Side-chain swaps in a nanobody designed against a bacterial HEPN domain protein

The target, a bacterial HEPN domain-containing protein: MTEEVAALVKYRLQAAQDSLEEAELLLKEEKYRGAMNRVYYSMFYATLALLATRQLSAAKHSGVMSLFHKEFVKAGVFPKEVAKFLTIAFDLRTKSDYKDVMAPAKERVEELLGDAKVFVAKSREVAEELLTMRNVDNSSSGLESTGLIRGFTL

The starting binder, a nanobody numbered sequentially along its chain: QVQLVESGGGLVQAGGSLRLSCAASGRIDSPNAMGWFRQAPGKEREFVAAIARITGLTYYADSVKGRFTISRDNAKNTVYLQMNSLKPEDTAVYYCAAIQFKFGSGGFEILIYWGQGTQVTVSS

In silico complex, binder last:
Amino acid sequence: MTEEVAALVKYRLQAAQDSLEEAELLLKEEKYRGAMNRVYYSMFYATLALLATRQLSAAKHSGVMSLFHKEFVKAGVFPKEVAKFLTIAFDLRTKSDYKDVMAPAKERVEELLGDAKVFVAKSREVAEELLTMRNVDNSSSGLESTGLIRGFTL
Amino acid sequence: QVQLVESGGGLVQAGGSLRLSCAASGRIDSPNAMGWFRQAPGKEREFVAAIARITGLTYYADSVKGRFTISRDNAKNTVYLQMNSLKPEDTAVYYCAAIQFKFGSGGFEILIYWGQGTQVTVSS
Repeated sequence: MTEEVAALVKYRLQAAQDSLEEAELLLKEEKYRGAMNRVYYSMFYATLALLATRQLSAAKHSGVMSLFHKEFVKAGVFPKEVAKFLTIAFDLRTKSDYKDVMAPAKERVEELLGDAKVFVAKSREVAEELLTMRNVDNSSSGLESTGLIRGFTL
Repeated sequence: QVQLVESGGGLVQAGGSLRLSCAASGRIDSPNAMGWFRQAPGKEREFVAAIARITGLTYYADSVKGRFTISRDNAKNTVYLQMNSLKPEDTAVYYCAAIQFKFGSGGFEILIYWGQGTQVTVSS
């Protein structure tokens, strides 16, 4: 695990958090279509952060979904009940790409924003654990009785 | 004020088994993982096994994989290391560890809180 991987994970988790904050602002301004877009991207960026912990990527959103489900949900690393929030938002995004789809109701945006907050928080916890576990083999040098080990790389 | 207390070490013949326990007390509210490291005389402390708090994932050093099993009892706030098929090269002081990940401004930090250690000696 390199500093570059940890930096990418941190950046994507920050992008997820920024998207949640943007969704809240758009919701307050009664811009429900925009708010829902930010809800989706908050979870998408969090998912990209999870993929980065295993150096996985895909060119398309559907490929990102597939890798996430295979490597995290099916593998038991990420809880199924939280993972469904991304699936719901992805399906809604796909439908909203058709111009005739009405803007979502306020109550629907509020519900999914709450769900996205749970998803992003869980993603952060899981990402931090995965980074921890990938670095334990490299932590033996310089250890003390109350050690502070920094993950600086070359 | 965090305390990690290991127990279960001792002398055993090659091929035997031991079970180490580590009871945590004090404020270790959110370690990302708990685990075991070991240090043989004249060598650096090395990773043995760890178990993640939320995901329950386990990781093992290659030298112990298939012989050692790490587990956790959440009700007792205790982690265990079942060591089977012990070899003389497993002889070491075994340290319980609570492991915390933290993002920093230019990277990340791994914070490790150590126990006092328990001696495991495997005789041939």

The site combines the target's first helix, around Ala6 to Leu13, a later helix running through Glu125 to Asn135, and the tail beyond. The binder's CDR2 lies against target Glu129 and Met133, CDR3 reaches across both helices, and framework residues meet the tail. Every structure and outcome here is computed, and nothing has been measured.

1. Binder Ile112, in CDR3, rests against Leu143 in the target's tail. Is binding diminished in the I112S variant? Prediction: yes, diminished. Serine only grazes target Ser145, and binder Phe108 loses its contact with target Asn135. A few contacts appear elsewhere, including a hydrogen bond from binder Asn32 to target Thr132, but they apparently cannot make up for the lost hydrophobic bulk. The starting design remains the running best.

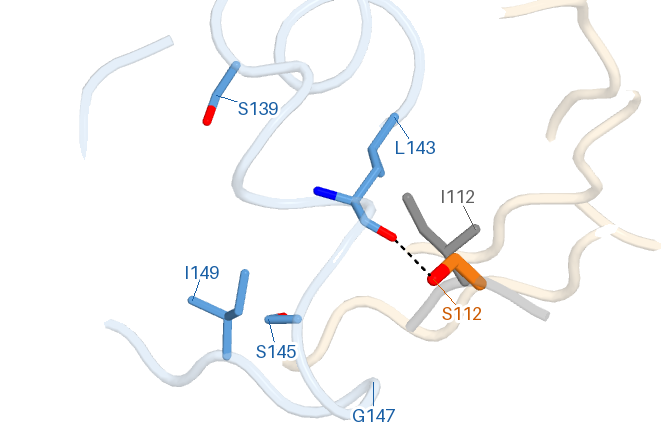
I112S near target Leu143 and Ser145, with the old side chain gray, the new one orange and target residues blue. In every panel, a dashed line is a polar contact in that particular model; the text follows the consensus of the predictions, so the two can differ.

2. Binder Leu57, in CDR2, brushes target Arg54, Val77, Leu130 and Met133, while Phe103, in CDR3, sits against target Val9, Lys10, Leu13 and Leu131. Does L57W/F103K raise, lower or preserve binding? Prediction: it lowers it sharply. No reliable complex emerges, so there are no new contacts to read. Lysine would bring a positive charge to a largely hydrophobic patch beside target Lys10, and tryptophan may crowd its neighbors, but the two effects cannot be separated. Both swaps are dropped.

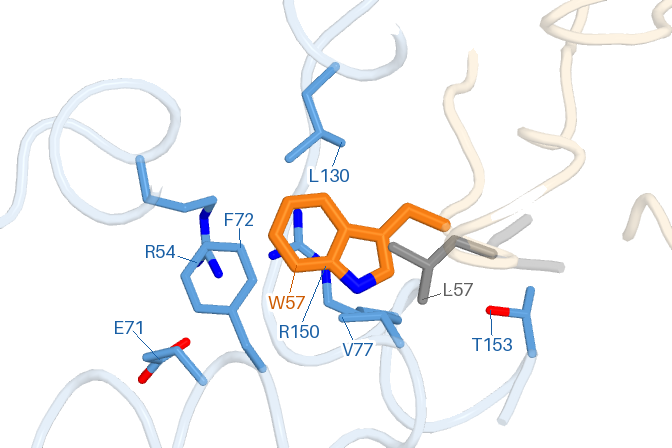
L57W with target Arg54, Val77 and Leu130.

3. Binder Phe108, in CDR3, lies against target Glu3, Ala6 and Asn135. Is the F108P variant a stronger binder than the running best? Prediction: no, far weaker. Its position on the target becomes uncertain. Proline removes the aromatic ring and restricts the backbone, and either change could unsettle the loop. Phenylalanine stays.

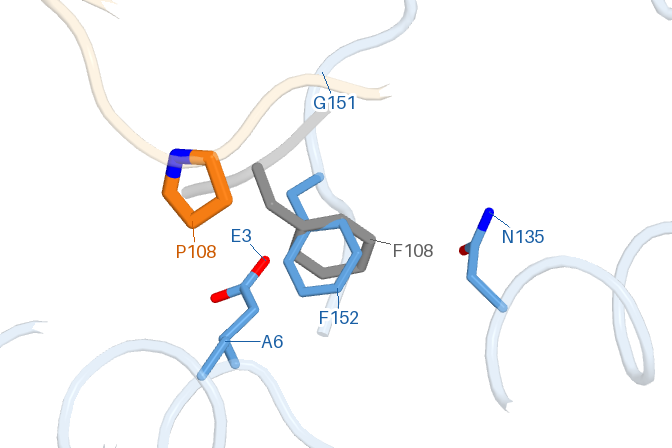
F108P with target Glu3, Ala6 and Asn135.

4. Binder Ile110, also in CDR3, contacts target Asn135. Suppose I110L is introduced: what happens to binding? Prediction: it likely improves. Leucine keeps Asn135 and reaches target Thr132, while its backbone forms hydrogen bonds with the backbone of target Leu148 and Arg150. The two side chains have the same atoms, but leucine branches farther from the main chain, which may let it fit the helix and leave room for the tail. I110L becomes the running best.

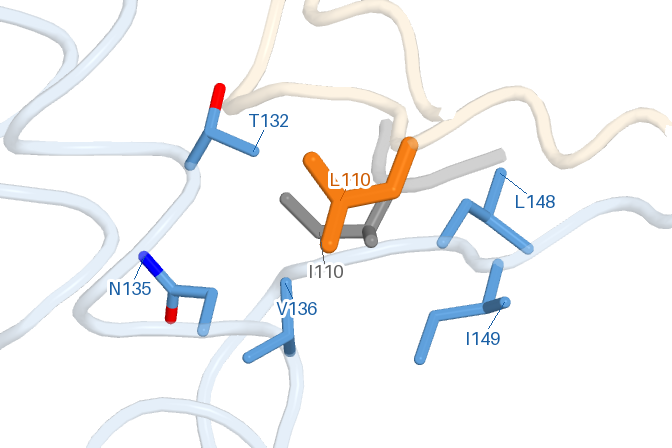
I110L with target Thr132, Asn135 and Leu148.

5. Binder Phe101, in CDR3, presses against target Glu128 and Leu131. Is binding diminished in the F101H variant? Prediction: yes, greatly diminished. The variant finds no dependable placement on the target. Histidine is still aromatic, but it is smaller and more polar, and so probably a poor cover for Leu131. The swap is discarded.

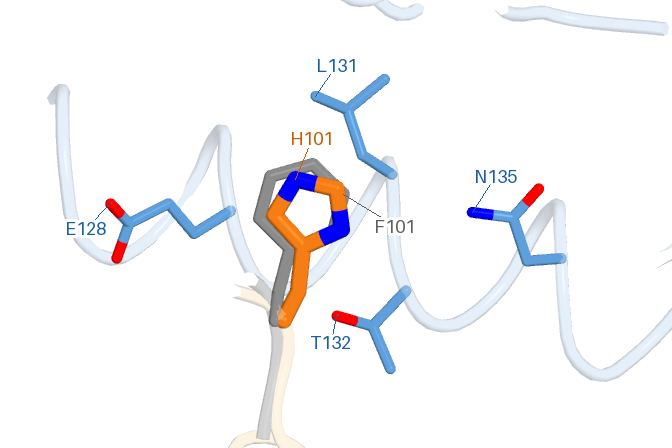
F101H with target Glu128, Leu131 and Thr132.

6. In the binder's CDR3, Gly106 skims target Glu3, and Leu111 lies against target Arg150 and Phe152. Does G106E/L111D raise, lower or preserve binding? Prediction: it roughly preserves it. Glu106 still only skims Glu3. Asp111 keeps Phe152 and forms a salt bridge with Arg150, but binder Lys102 now sits close to that same positive arginine. Attraction and repulsion may cancel, and exposed salt bridges often contribute little anyway. Neither swap is kept.

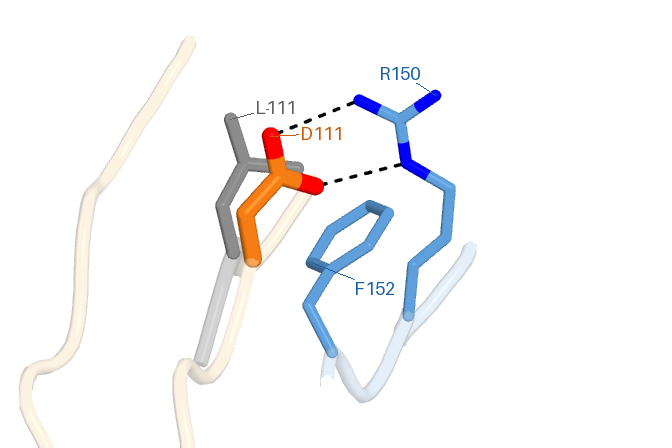
L111D with target Arg150 and Phe152.

7. Binder Phe103 now contacts target Ala6, Val9, Lys10, Leu13 and Leu131. Binder Ile112 rests on target Ile149 and makes backbone hydrogen bonds with target Arg150 and Phe152. Is the F103W/I112F variant a stronger binder than the running best? Prediction: yes, stronger. Tryptophan retains Val9, Lys10 and Leu131, and adds packing and a hydrogen bond with target Glu128. Phe112 only brushes target Val136 and Ile149, and backbone pairing with the tail recedes, while binder Phe108 gains target Leu131. A large ring with a hydrogen-bond donor seems suited to a hydrophobic patch edged by an acid, though neither swap can be credited alone. Both join I110L in the running best.

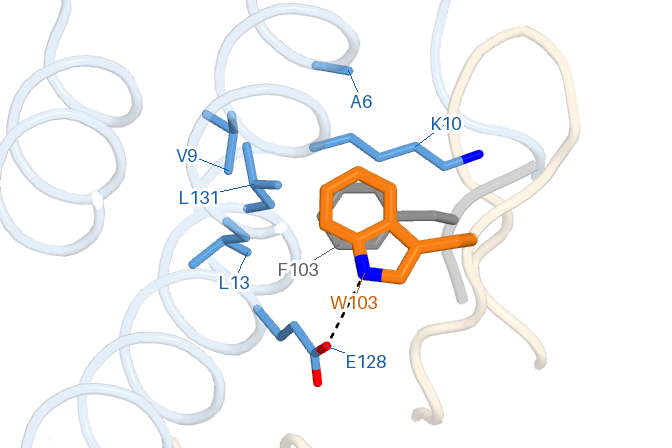
F103W with target Val9, Lys10, Glu128 and Leu131.

8. Binder Phe112 has only light contact with target Val136 and Ile149. Suppose F112Y is introduced: what happens to binding? Prediction: probably little change at all. Tyrosine makes a hydrogen bond to the backbone of Val136, and binder Phe37 picks up target Ser139. The new bond may simply replace one to water, leaving the two rings about equally useful. Phenylalanine is retained.

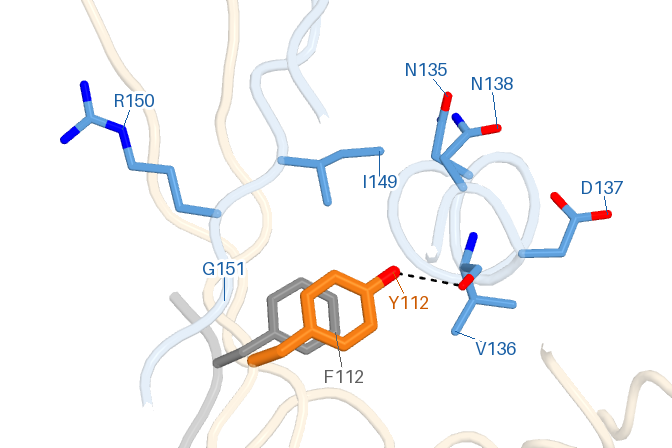
F112Y with target Val136 and Ile149.

9. Binder Tyr59, in CDR2, lies against target Val136 and Asp137 and is hydrogen-bonded to the latter. Is binding diminished in the Y59F variant? Prediction: no, it is essentially undiminished. The hydrogen bond disappears with the hydroxyl, but the ring keeps both neighbors, which suggests that the hydroxyl adds little. With nothing gained, tyrosine stays.

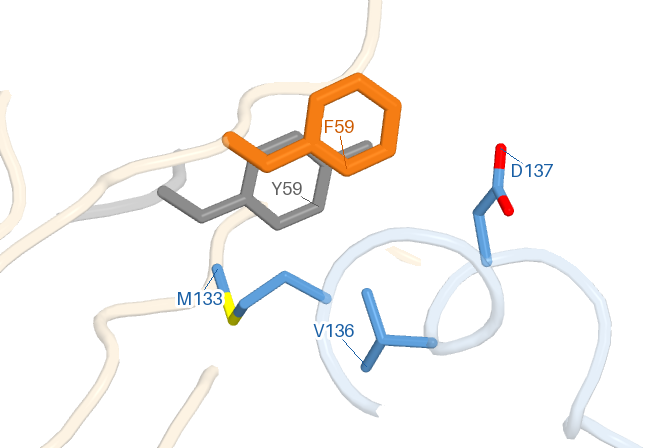
Y59F with target Met133, Val136 and Asp137.

10. In the present running best, binder Leu111 makes no consistent contact with the target. Does L111Y raise, lower or preserve binding? Prediction: it preserves it. The larger side chain just reaches Thr146 and Gly147 in the target's tail, probably too lightly to bury useful surface. The running best is unchanged.

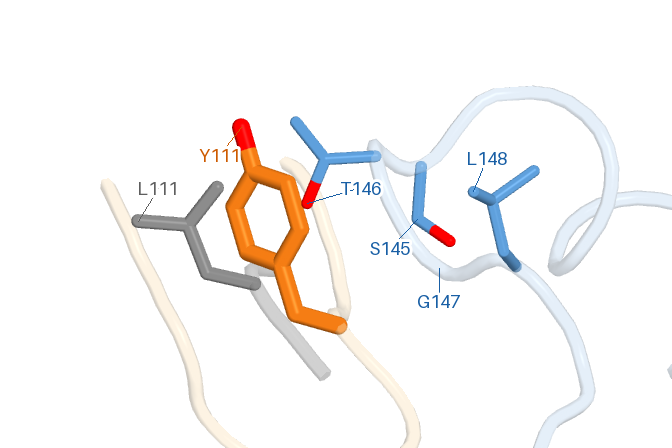
L111Y with target Thr146 and Gly147.

11. Binder Glu109, in CDR3, likewise has no regular partner on the target. Is the E109Q variant a stronger binder than the running best? Prediction: no, about equivalent. Glutamine finds no partner either, although the binder shifts and its Phe108 meets target Thr2. The negative charge here appears neither to help nor to hinder, and the swap is set aside.

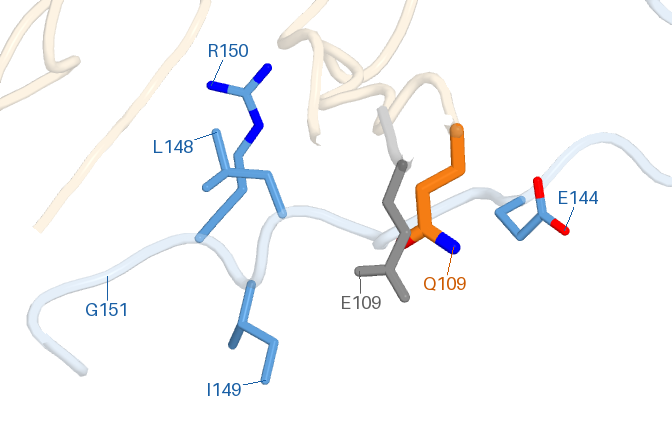
E109Q near target Glu144, Leu148 and Arg150.

12. Binder Phe101 still rests on target Glu128 and Leu131, now in a loop carrying Trp103 and Phe112. Suppose F101H is introduced in this setting: what happens to binding? Prediction: it probably weakens a great deal. Histidine keeps Glu128 but lets go of Leu131. Binder Trp103 also loses its packing against target Val9 and Glu128, and binder Gly104 loses its backbone hydrogen bond to target Lys10. Phe101 thus seems both to cover Leu131 and to brace the neighboring part of the loop, and it stays.

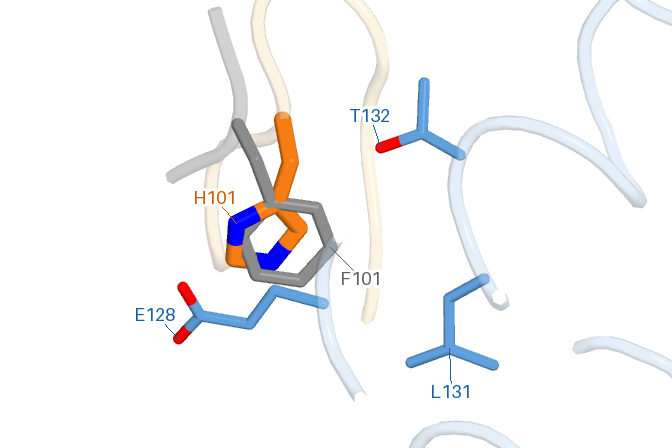
F101H with target Glu128, Leu131 and Thr132.

13. Binder Ile54, in CDR2, contacts target Glu125 and Glu129, and its backbone is hydrogen-bonded to Glu129. Is binding diminished in the I54Y variant? Prediction: no, it is about the same. Tyrosine gives up Glu125 but keeps both interactions with Glu129. The important contribution probably comes from the backbone, which either residue supplies. Isoleucine remains.

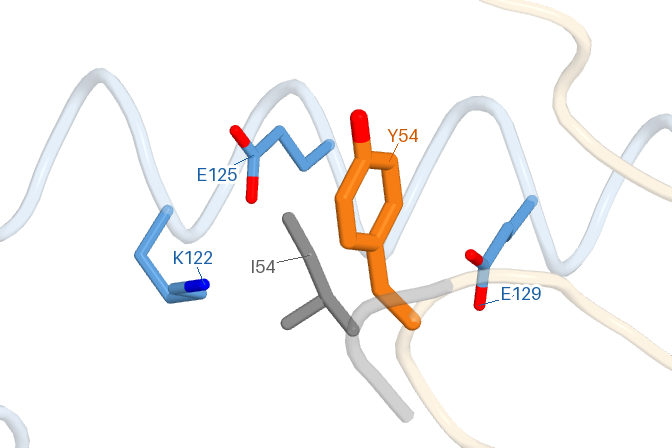
I54Y with target Lys122, Glu125 and Glu129.

14. Binder Ala50, in CDR2, sits against target Met133. Does A50G raise, lower or preserve binding? Prediction: it lowers it. Glycine scarcely reaches Met133, and the binder shifts. Its Ala52 also loses Met133, while its Tyr59 leaves target Asp137 and picks up the methionine. A single methyl group apparently helps seat this face of the nanobody, and glycine's flexibility may add to the cost. Alanine is kept.

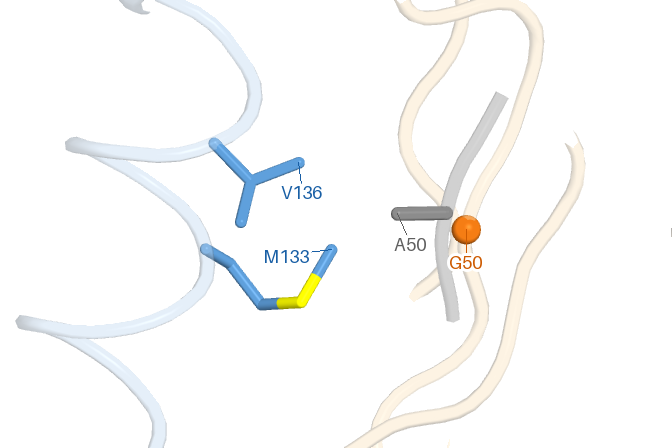
A50G with target Met133 and Val136.

15. Binder Phe108 now touches target Ala6, Leu131 and Asn135, spanning both helices. Is the F108S variant a stronger binder than the running best? Prediction: no, weaker. Serine forms a hydrogen bond to Asn135, but the ring's packing is gone, the binder moves, and its Gly104 loses the bond to target Lys10. Taken with the proline result, this suggests that the position needs a large hydrophobic surface. Phenylalanine stays.

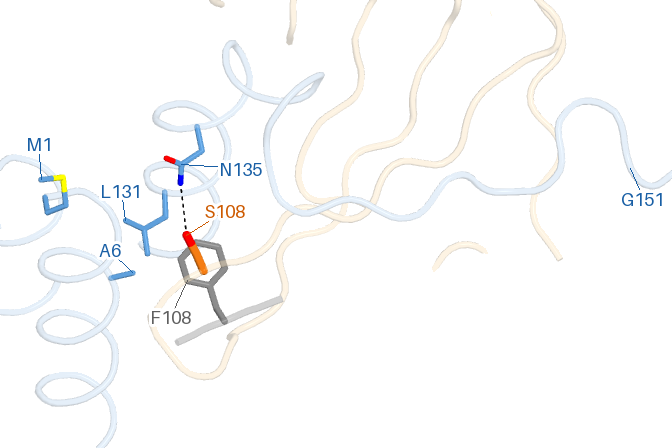
F108S with target Ala6, Leu131 and Asn135.

16. Binder Arg53, in CDR2, engages target Glu129 through a backbone hydrogen bond. Suppose R53K is introduced: what happens to binding? Prediction: it likely improves. Lysine keeps the positive charge and the same bond, so the local contacts do not explain the gain. The binder does shift: its Val2 meets target Leu154, its Asn32 forms a hydrogen bond to target Thr132, and its Phe112 pairs backbones with target Phe152. The benefit may therefore be indirect. R53K is carried forward.

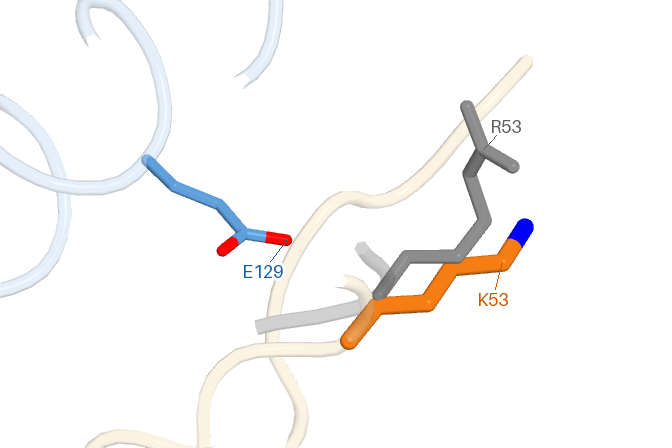
R53K with target Glu129.

The best design overall is R53K/F103W/I110L/I112F, which has a confidently modelled interface and is predicted to bind far better than the start: QVQLVESGGGLVQAGGSLRLSCAASGRIDSPNAMGWFRQAPGKEREFVAAIAKITGLTYYADSVKGRFTISRDNAKNTVYLQMNSLKPEDTAVYYCAAIQFKWGSGGFELLFYWGQGTQVTVSS

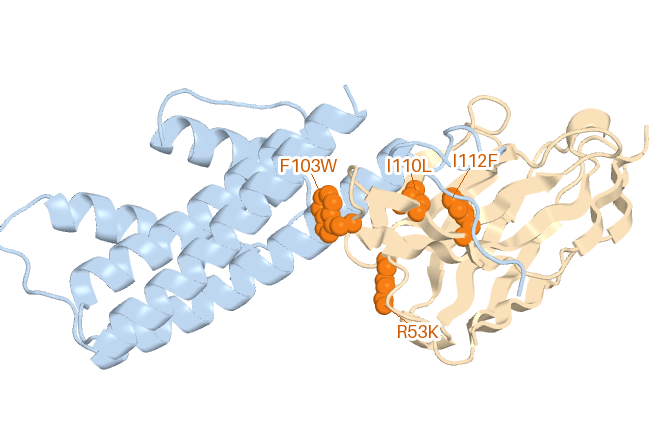
The whole final complex, with the target pale blue, the binder pale orange and the side chains that differ from the start as orange spheres.

What, then, does this target want? The predictions favor large hydrophobic side chains in CDR3 gathered around target Leu131: phenylalanine at binder positions 101 and 108, and an aromatic residue at 103, where tryptophan can also bond to target Glu128. They prefer leucine to isoleucine at 110, against target Thr132 and Asn135, and a bulky residue at 112, where phenylalanine and tyrosine serve about equally.

In CDR2, the predictions favor alanine at 50 against target Met133 and lysine over arginine at 53, with the backbone of residues 53 to 55 and the side chain of Thr55 holding target Glu129. Binder positions 54, 59, 109 and 111 tolerate the swaps tried. Contacts with the target's tail vary from model to model, so they are a less certain foundation than the helices.

The swaps to avoid, by these predictions, are histidine at 101, proline or serine at 108, serine at 112, glycine at 50 and the L57W/F103K pair. An extra hydrogen bond or salt bridge does not ensure a predicted gain, least of all when it costs hydrophobic packing.